Scientist: The target is a transcriptional repressor from a Chloroflexota bacterium, possibly just one domain of it.

Target sequence: MHHYVKSSNEMLRKRGYRLTPQRHMILSVIQEADGHLSIDQITQRVQERNPYVSLSTVYRTLELLRELGLVREVHLPGEQPHYEAVEGTAHHHLVCRRCRTVIHLDDTLLGNLNEKLQNQYHFHGLTLDLVAAGYCDACWKTLQAE

Starting binder: SEREAKERPLLAYIRQMQRQGREIEREDLREIREAREAGDREDFRRALRIYRYSLEEYRLNHGDLLRQLRRIRAQ

Here is the predicted structure of the unmutated complex.
Amino acid sequence: MHHYVKSSNEMLRKRGYRLTPQRHMILSVIQEADGHLSIDQITQRVQERNPYVSLSTVYRTLELLRELGLVREVHLPGEQPHYEAVEGTAHHHLVCRRCRTVIHLDDTLLGNLNEKLQNQYHFHGLTLDLVAAGYCDACWKTLQAE
Amino acid sequence: SEREAKERPLLAYIRQMQRQGREIEREDLREIREAREAGDREDFRRALRIYRYSLEEYRLNHGDLLRQLRRIRAQ
């Protein structure tokens, strides 16, 4: 928790933004989560710490944190968007279509895809967010055993 | 009263937010001044953006708190 907050504050300053106590608290809620949270779940946890923080404040802060690359939006079919902290390595997920488990992928699994795209298509400043949908091992075995 | 019991901690929080807002504004204005003195145009524009965003965020958060206070007082 404290380590991520210090890094985030330094990143904010370098990009021309300041980590206020409120922004810090909201980011901490997301960083402490084991997995991803919906906006409502984030708001609930934030309000447990400070009941006067409104849903609109959480939404505005999430928008800023997402723009700065400190959180990312996770899209789950049939659900409102969820958010998770960006910890410097992981923008990619496996999503189970059945149980909706999300597995976080290391950037290293993609190898040099970013470089290949830049070299082949001459794009710069690429942001890669990969979501692969399938079945986790437990759900796959359940489907196969029928 | 029940209204006073709800009002008192909200008023204390509003005062805390006001104090924090003044500290943040002071820091933002200092950074603007320092960037101007350094002659760094990009840093100056970033410092201005920080200040503008801090002011807007404060306005919106303060407005939300005043709305909450009005609801308590109307009970």
């Amino acid at each position: 928790m404290h380590h991520y907050v210090k890094s985030s504050n330094e990143m904010l300053r370098k990009r021309g933004y300041r980590l206020t106590p409120q922004r810090h608290m909201i980011l901490s809620v997301i960083q402490e989560a084991d997995g991803h949270l919906s906006i409502d779940q984030i708001t609930q946890r934030v309000q447990e710490r400070n009941p006067y923080v409104s849903l609109s404040t959480v939404y505005r802060t999430l928008e800023l944190l997402r723009e700065l690359g400190l959180v990312r939006e996770v899209h789950l079919p049939g659900e409102q968007p969820h958010y998770e902290a960006v910890e410097g390595t992981a923008h990619h997920h496996l999503v189970c279509r059945r149980c909706r488990t999300v597995i976080h992928l290391d950037d290293t699994l993609l190898g040099n895809l970013n470089e290949k795209l830049q070299n082949q298509y001459h794009f710069h400043g690429l942001t890669l967010d990969l979501v692969a949908a399938g079945y986790c091992d437990a759900c796959w075995k359940t489907l196969q055993a029928e | 009263s029940e209204r006073e019991a709800k009002e008192r901690p909200l008023l204390a929080y509003i005062r805390q937010m006001q104090r924090q807002g003044r500290e943040i504004e002071r820091e933002d204005l200092r950074e603007i001044r320092e960037a101007r003195e350094a002659g760094d145009r990009e840093d100056f524009r970033r410092a201005l953006r920080i200040y503008r965003y801090s002011l807007e965020e404060y306005r919106l958060n303060h407005g939300d708190l005043l709305r909450q206070l009005r609801r308590i007082r109307a009970q």

What does the site look like?

Colleague: It spans helices and loops. The target's R13, R18, R23 and R60 supply positive charge, S54 and T57 offer hydroxyls, and a loop presents N50 and Y52. Two binder helices lie against it. Every structure and outcome here is computed, not measured.

Scientist: Each trial modifies the reference, the best design so far. What do P9A, I24D and S54T together do to complex formation?

Colleague: They are predicted to favour it. In the binder's first helix, position 9 grazes target Y52 both before and after. D24 keeps the isoleucine's contact with target T20 and adds a salt bridge and backbone hydrogen bond to R18. In the second helix, position 54 goes from no lasting contact to a hydrogen bond with target R23. No single mutation can take the credit, and all three enter the reference.

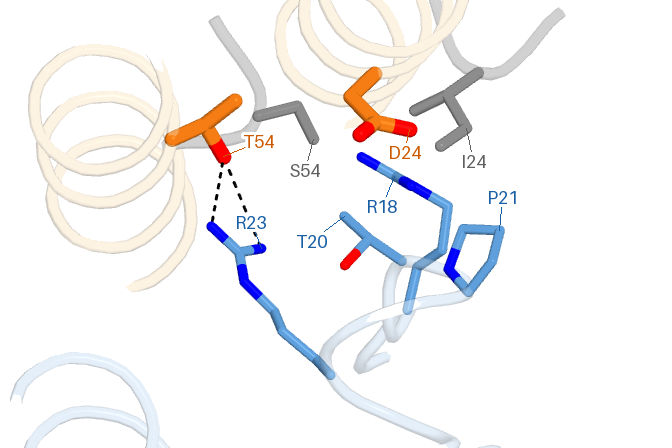
Close-up of I24D and S54T with target R18, T20, P21 and R23, showing old side chains in gray, new ones in orange and target residues in blue. In every panel, a dashed line is a polar contact in that particular model; the discussion ignores those that don't recur across predictions.

Scientist: With Y13R, would you expect a stronger or weaker binder?

Colleague: Much weaker, by prediction. Binder Y13, in the first helix, lies against target N50 and Y52 and hydrogen-bonds to N50. With arginine, the binder cannot be placed reliably. I infer that a flexible, charged chain is a poor substitute for a flat ring with a hydroxyl. The reference keeps tyrosine.

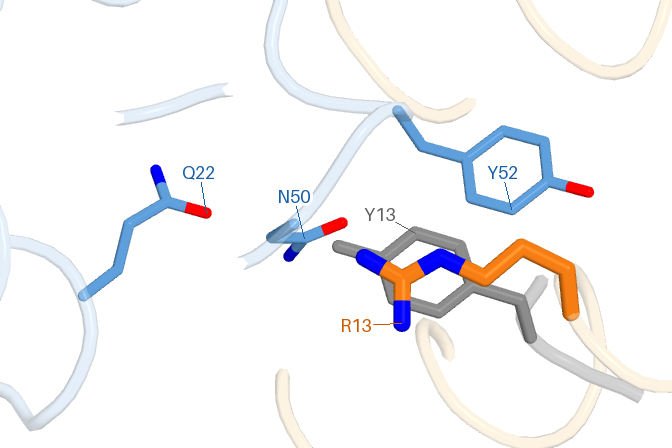
Close-up of Y13R with target Q22, N50 and Y52.

Scientist: Is binding predicted to be enhanced by A9T, E56K and Q68R together?

Colleague: No, greatly diminished. Binder A9 and Q68 only brush target Y52, while E56 rests against target R60. The variant has no dependable pose and is dropped. Lysine at 56 could repel R60, but the three mutations cannot be separated.

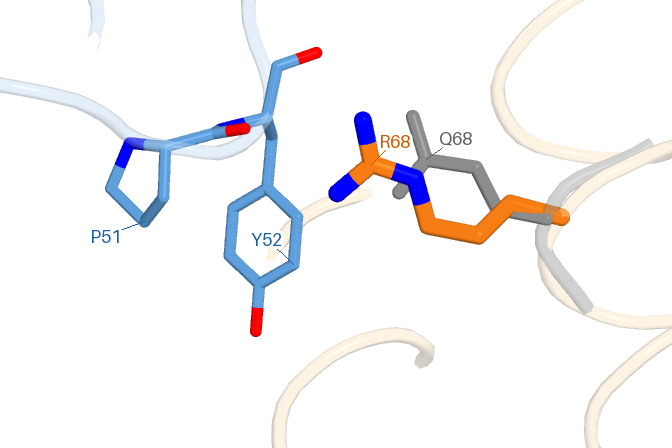
Close-up of Q68R with target P51 and Y52, the variant laid onto the earlier design's pose.

Scientist: Does predicted binding survive L10Y intact?

Colleague: No, it weakens. Binder L10 sits against target Y52 from the first helix, and tyrosine does the same. The contacts don't explain the loss, though a rigid ring may fit less comfortably there. Leucine stays.

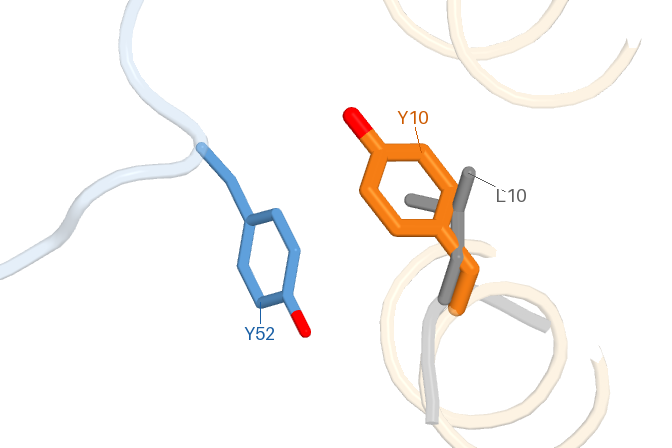
Close-up of L10Y with target Y52.

Scientist: What is the prediction for complex formation with E27D, D28E and L65M?

Colleague: It is essentially unaffected. The shorter acid at binder position 27 stays against target R18 and gains a salt bridge to it, while the longer acid at 28 moves its bridge from R18 to R23. Methionine at 65 loses leucine's faint touch on target Y52. The charge pairs seem merely redistributed, and the reference is unchanged.

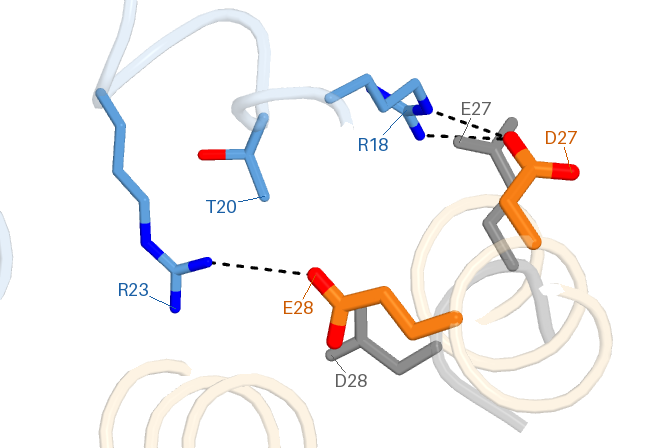
Close-up of D28E and E27D with target R18, T20 and R23.

Scientist: Would L10W make a stronger or weaker binder?

Colleague: Weaker, in the prediction. Tryptophan lies against target Y52 just as leucine does, without finding another partner. Both aromatic replacements fare worse, which suggests this spot suits a smaller aliphatic side chain. L10 is retained.

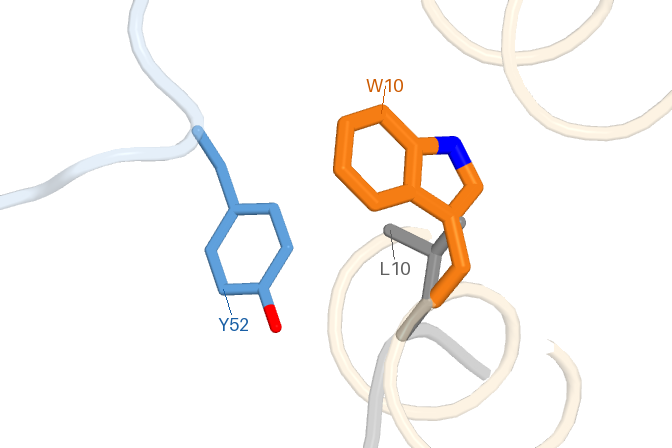
Close-up of L10W with target Y52.

Scientist: Does E27D alone enhance predicted binding?

Colleague: No, it is essentially unaltered. Aspartate again adds a salt bridge to glutamate's contact with target R18. That arginine already pairs with binder D24 and D28 in the reference, so another partner may add little. E27 stays.

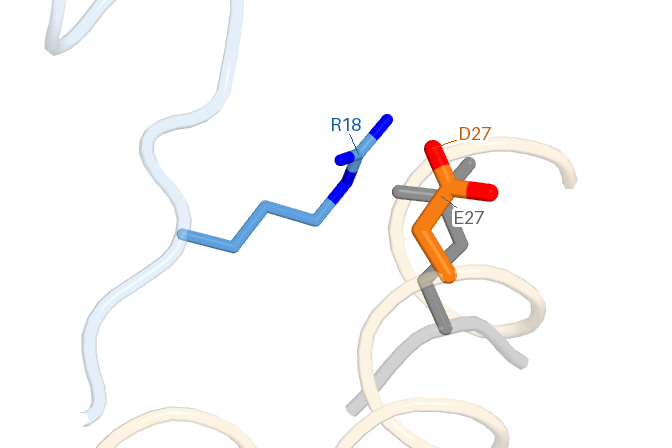
Close-up of E27D with target R18.

Scientist: Does binding come through T54D intact?

Colleague: No, it is predicted to weaken. Binder T54 hydrogen-bonds to target R23, whereas aspartate forms salt bridges with both R18 and R23. Elsewhere, the binder gains contacts with target G16 and Y17 but loses those from D24 to T20, R49 to E67 and I50 to L68. Perhaps the bridges don't repay that rearrangement and the cost of stripping water from a charge. Threonine stays.

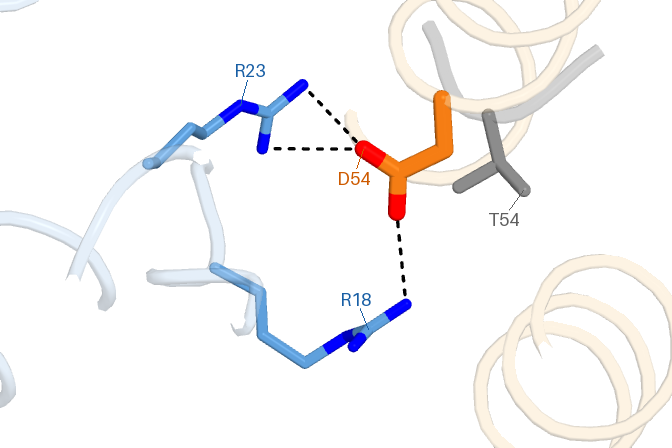
Close-up of T54D with target R18 and R23, the old binder laid onto the new pose.

Scientist: How does Y13S affect complex formation?

Colleague: It is predicted to be strongly disfavoured. The tyrosine's contacts with target N50 and Y52 give way to an uncertain pose, and the mutation is rejected. Serine has a hydroxyl too, but presumably lacks the reach and the broad surface of the ring.

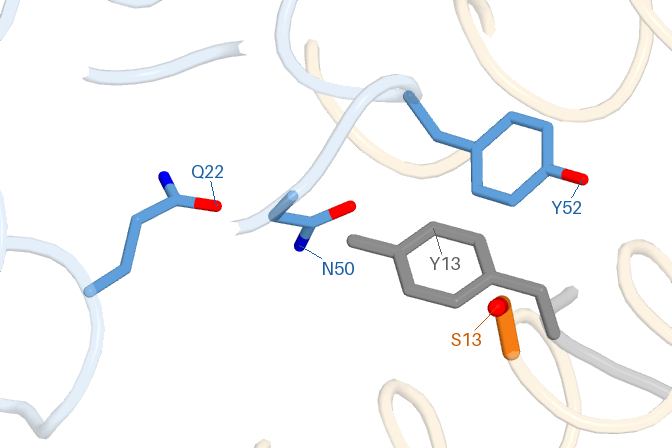
Close-up of Y13S with target Q22, N50 and Y52.

Scientist: Take Y13L, E31S and D64H together. Stronger or weaker?

Colleague: Weaker is the prediction, with no trustworthy pose. The binder gives up the tyrosine facing target N50 and Y52, a glutamate that skims R18, and an aspartate hydrogen-bonded to target S54. Losing Y13 is a plausible cause, but this trial doesn't isolate it. None is kept.

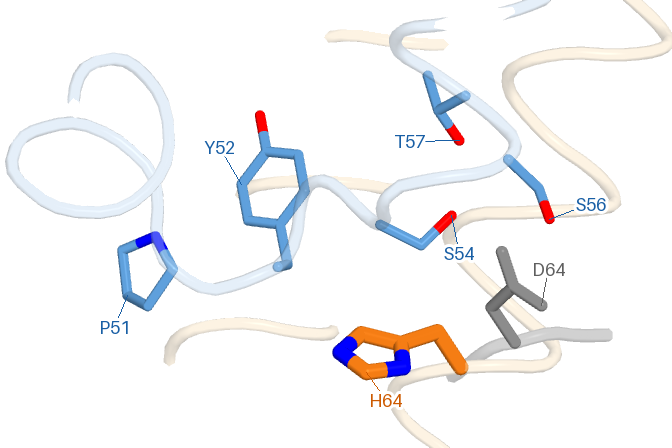
Close-up of D64H with target P51, Y52, S54, S56 and T57.

Scientist: Is binding enhanced by E31S on its own?

Colleague: No, it is predicted to be essentially unaltered. This first-helix position trades a glancing contact with target R18 for one with G16. Binder D28 loses its bridge to R18, while I50 gains contact with target Y17. E31 stays, though it looks dispensable in this pose, which points to Y13L or D64H for the previous loss.

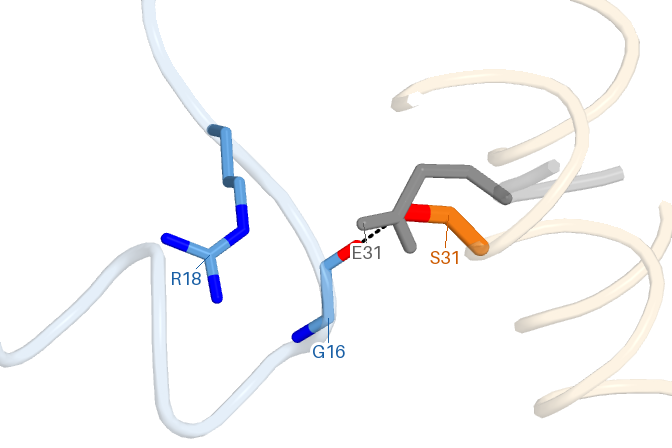
Close-up of E31S with target G16 and R18.

Scientist: Does predicted binding survive R49Y?

Colleague: Yes, intact. Binder R49, in the second helix, forms a salt bridge with target E67. Tyrosine gives that up but lies against both E67 and L64. The extra packing may offset the lost charge pair. With no gain, the reference keeps arginine.

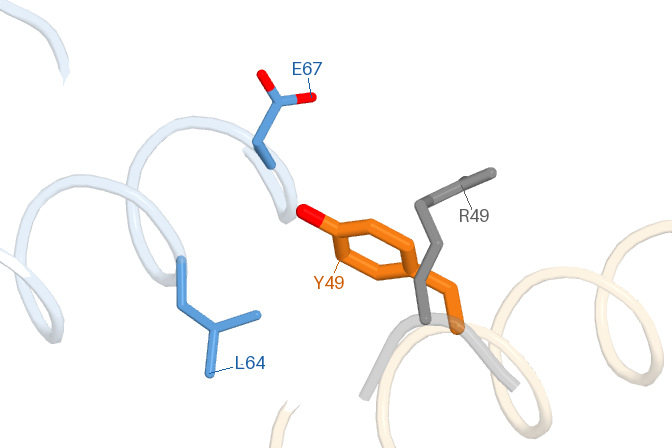
Close-up of R49Y with target L64 and E67.

Scientist: What does D24I, restoring the starting residue, do to complex formation?

Colleague: It is predicted to favour it. Aspartate's salt bridge and backbone hydrogen bond to target R18 go, as does its contact with T20, and isoleucine rests against R18 instead. The pose shifts: binder E31 bridges to target R13 and I50 meets G16 and Y17, while contacts with target L64, E67 and L68 are lost.

Arginine has a hydrocarbon stem, so a nonpolar neighbour can suit it, though the shift may matter as much. This becomes the reference, and suggests the first trial's gain came from P9A, S54T or both.

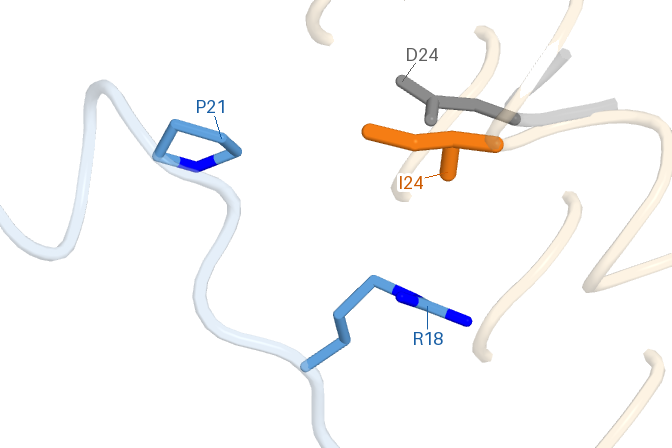
Close-up of D24I with target R18 and P21, the old binder laid onto the new pose.

Scientist: Would you call the variant with A9L, Q20D and E57R stronger or weaker?

Colleague: Far weaker, as predicted, and its placement is unreliable. In the reference, binder A9 grazes target Y52 and Q20 rests against P21. Binder E57, in the second helix, hydrogen-bonds to target T20 and forms a salt bridge with R23. Reversing that charge could turn attraction into repulsion, although the other mutations may contribute. All three are discarded.

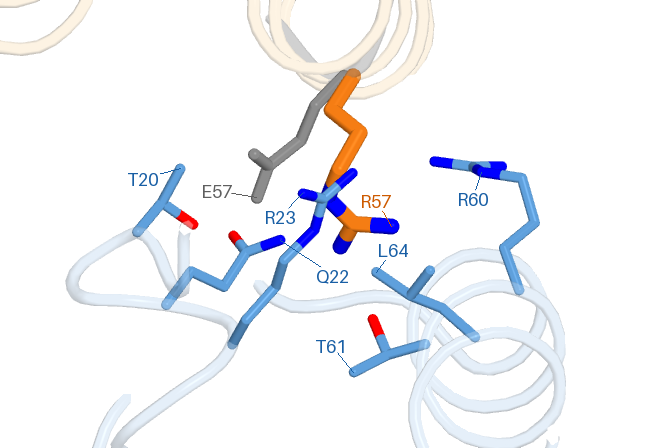
Close-up of E57R with target T20, Q22, R23 and R60, the variant laid onto the earlier design's pose.

Scientist: Is predicted binding enhanced by Y53N?

Colleague: Yes, greatly. Binder Y53, in the second helix, makes only slight contact with target R23. Asparagine hydrogen-bonds to the backbone of target G16 and nestles against Y17, while binder Y13 gains a hydrogen bond to target Q22. A short amide seems well suited to the loop's exposed backbone, and removing the bulky ring may let the binder settle better. N53 joins the reference.

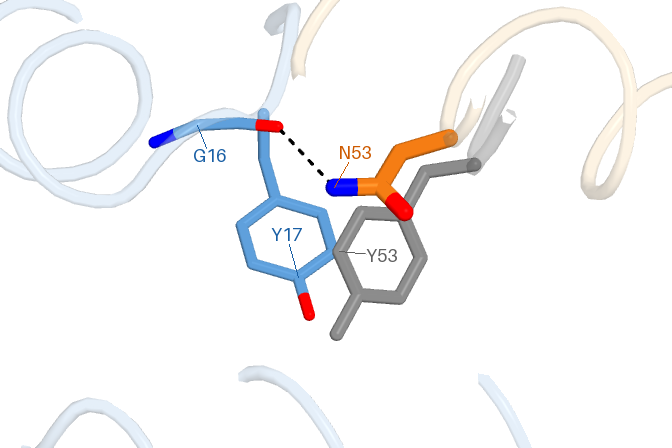
Close-up of Y53N with target G16 and Y17.

Scientist: Does binding survive Y13K intact?

Colleague: No, it is predicted to weaken. Lysine still lies against target Y52 but loses the tyrosine's hydrogen bonds to Q22 and N50. Binder L65 and Q68 gain packing against Y52, while N61 loses its hydrogen bond to target T57 and D64 its bridge to R60. Lysine's stem apparently replaces only part of what tyrosine does, so Y13 stays.

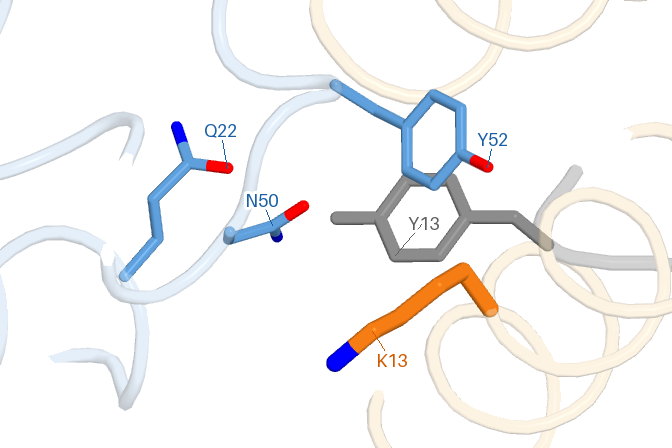
Close-up of Y13K with target Q22, N50 and Y52.

Scientist: What is the predicted effect of Q68V on complex formation?

Colleague: It leaves it about the same. Binder Q68, late in the second helix, hydrogen-bonds to the backbone of target Y52, and valine makes no persistent contact. That bond at the edge of the interface seems to contribute little. The reference is unchanged.

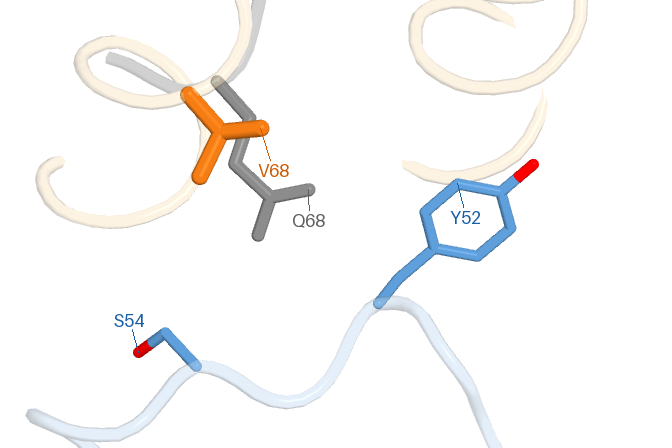
Close-up of Q68V with target Y52 and S54.

Scientist: With Y13M, R46Y and E57K, is the binder stronger or weaker?

Colleague: It is predicted to be much weaker, with no convincing pose. The mutations remove Y13's hydrogen bonds, binder R46's contact with target K14, and E57's hold on target T20 and R23. Methionine cannot match tyrosine's hydroxyl, and lysine could repel R23, but the blame can't be divided. They are not kept.

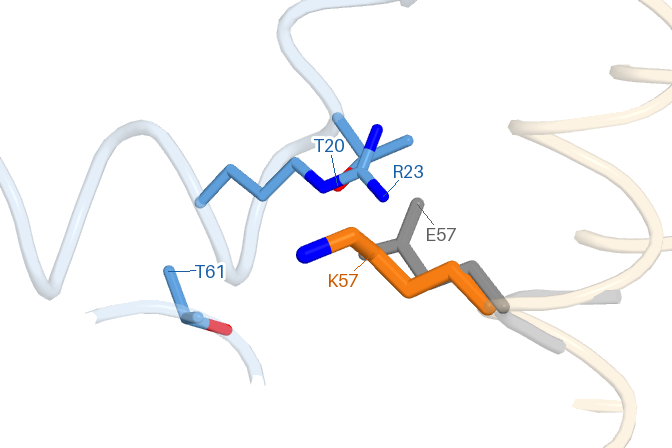
Close-up of E57K with target T20, R23 and T61, the variant laid onto the earlier design's pose.

Scientist: Which design is best overall?

Colleague: The one carrying P9A, Y53N and S54T, with isoleucine back at 24. It is predicted to bind far better than the start, and its interface is modelled with confidence.

Final binder: SEREAKERALLAYIRQMQRQGREIEREDLREIREAREAGDREDFRRALRIYRNTLEEYRLNHGDLLRQLRRIRAQ

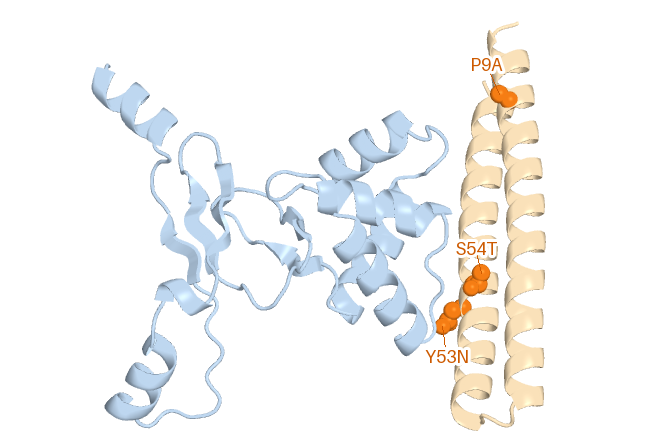
The whole final complex, with the target in pale blue, the binder in pale orange and side chains that differ from the start as orange spheres.

Scientist: So what does this target want from a binder?

Colleague: The predictions favour tyrosine at binder position 13, with its ring against target N50 and Y52 and hydrogen bonds to Q22 and N50. Every variant replacing it fares worse. Beside it, leucine at 10 is preferred to a large aromatic. They also favour asparagine at 53 for the target's G16 and Y17 loop, isoleucine over aspartate at 24 against R18, and threonine over aspartate at 54.

In the best model, binder E27, D28 and E31 pair with target R18, E57 with R23, and D64 with R60. Binder N61 hydrogen-bonds to target Q22, T57 and R60, and I50 covers G16 and Y17. Most of these are not tested singly, while positions 27, 31, 49 and 68 each tolerate the substitution tried.

Positive charge at binder position 56 or 57 looks best avoided, although that evidence comes from combined mutations. Also avoid adding acids simply because the site is rich in arginine: an extra salt bridge does not by itself improve predicted binding, and a side chain that fits its surroundings can do more.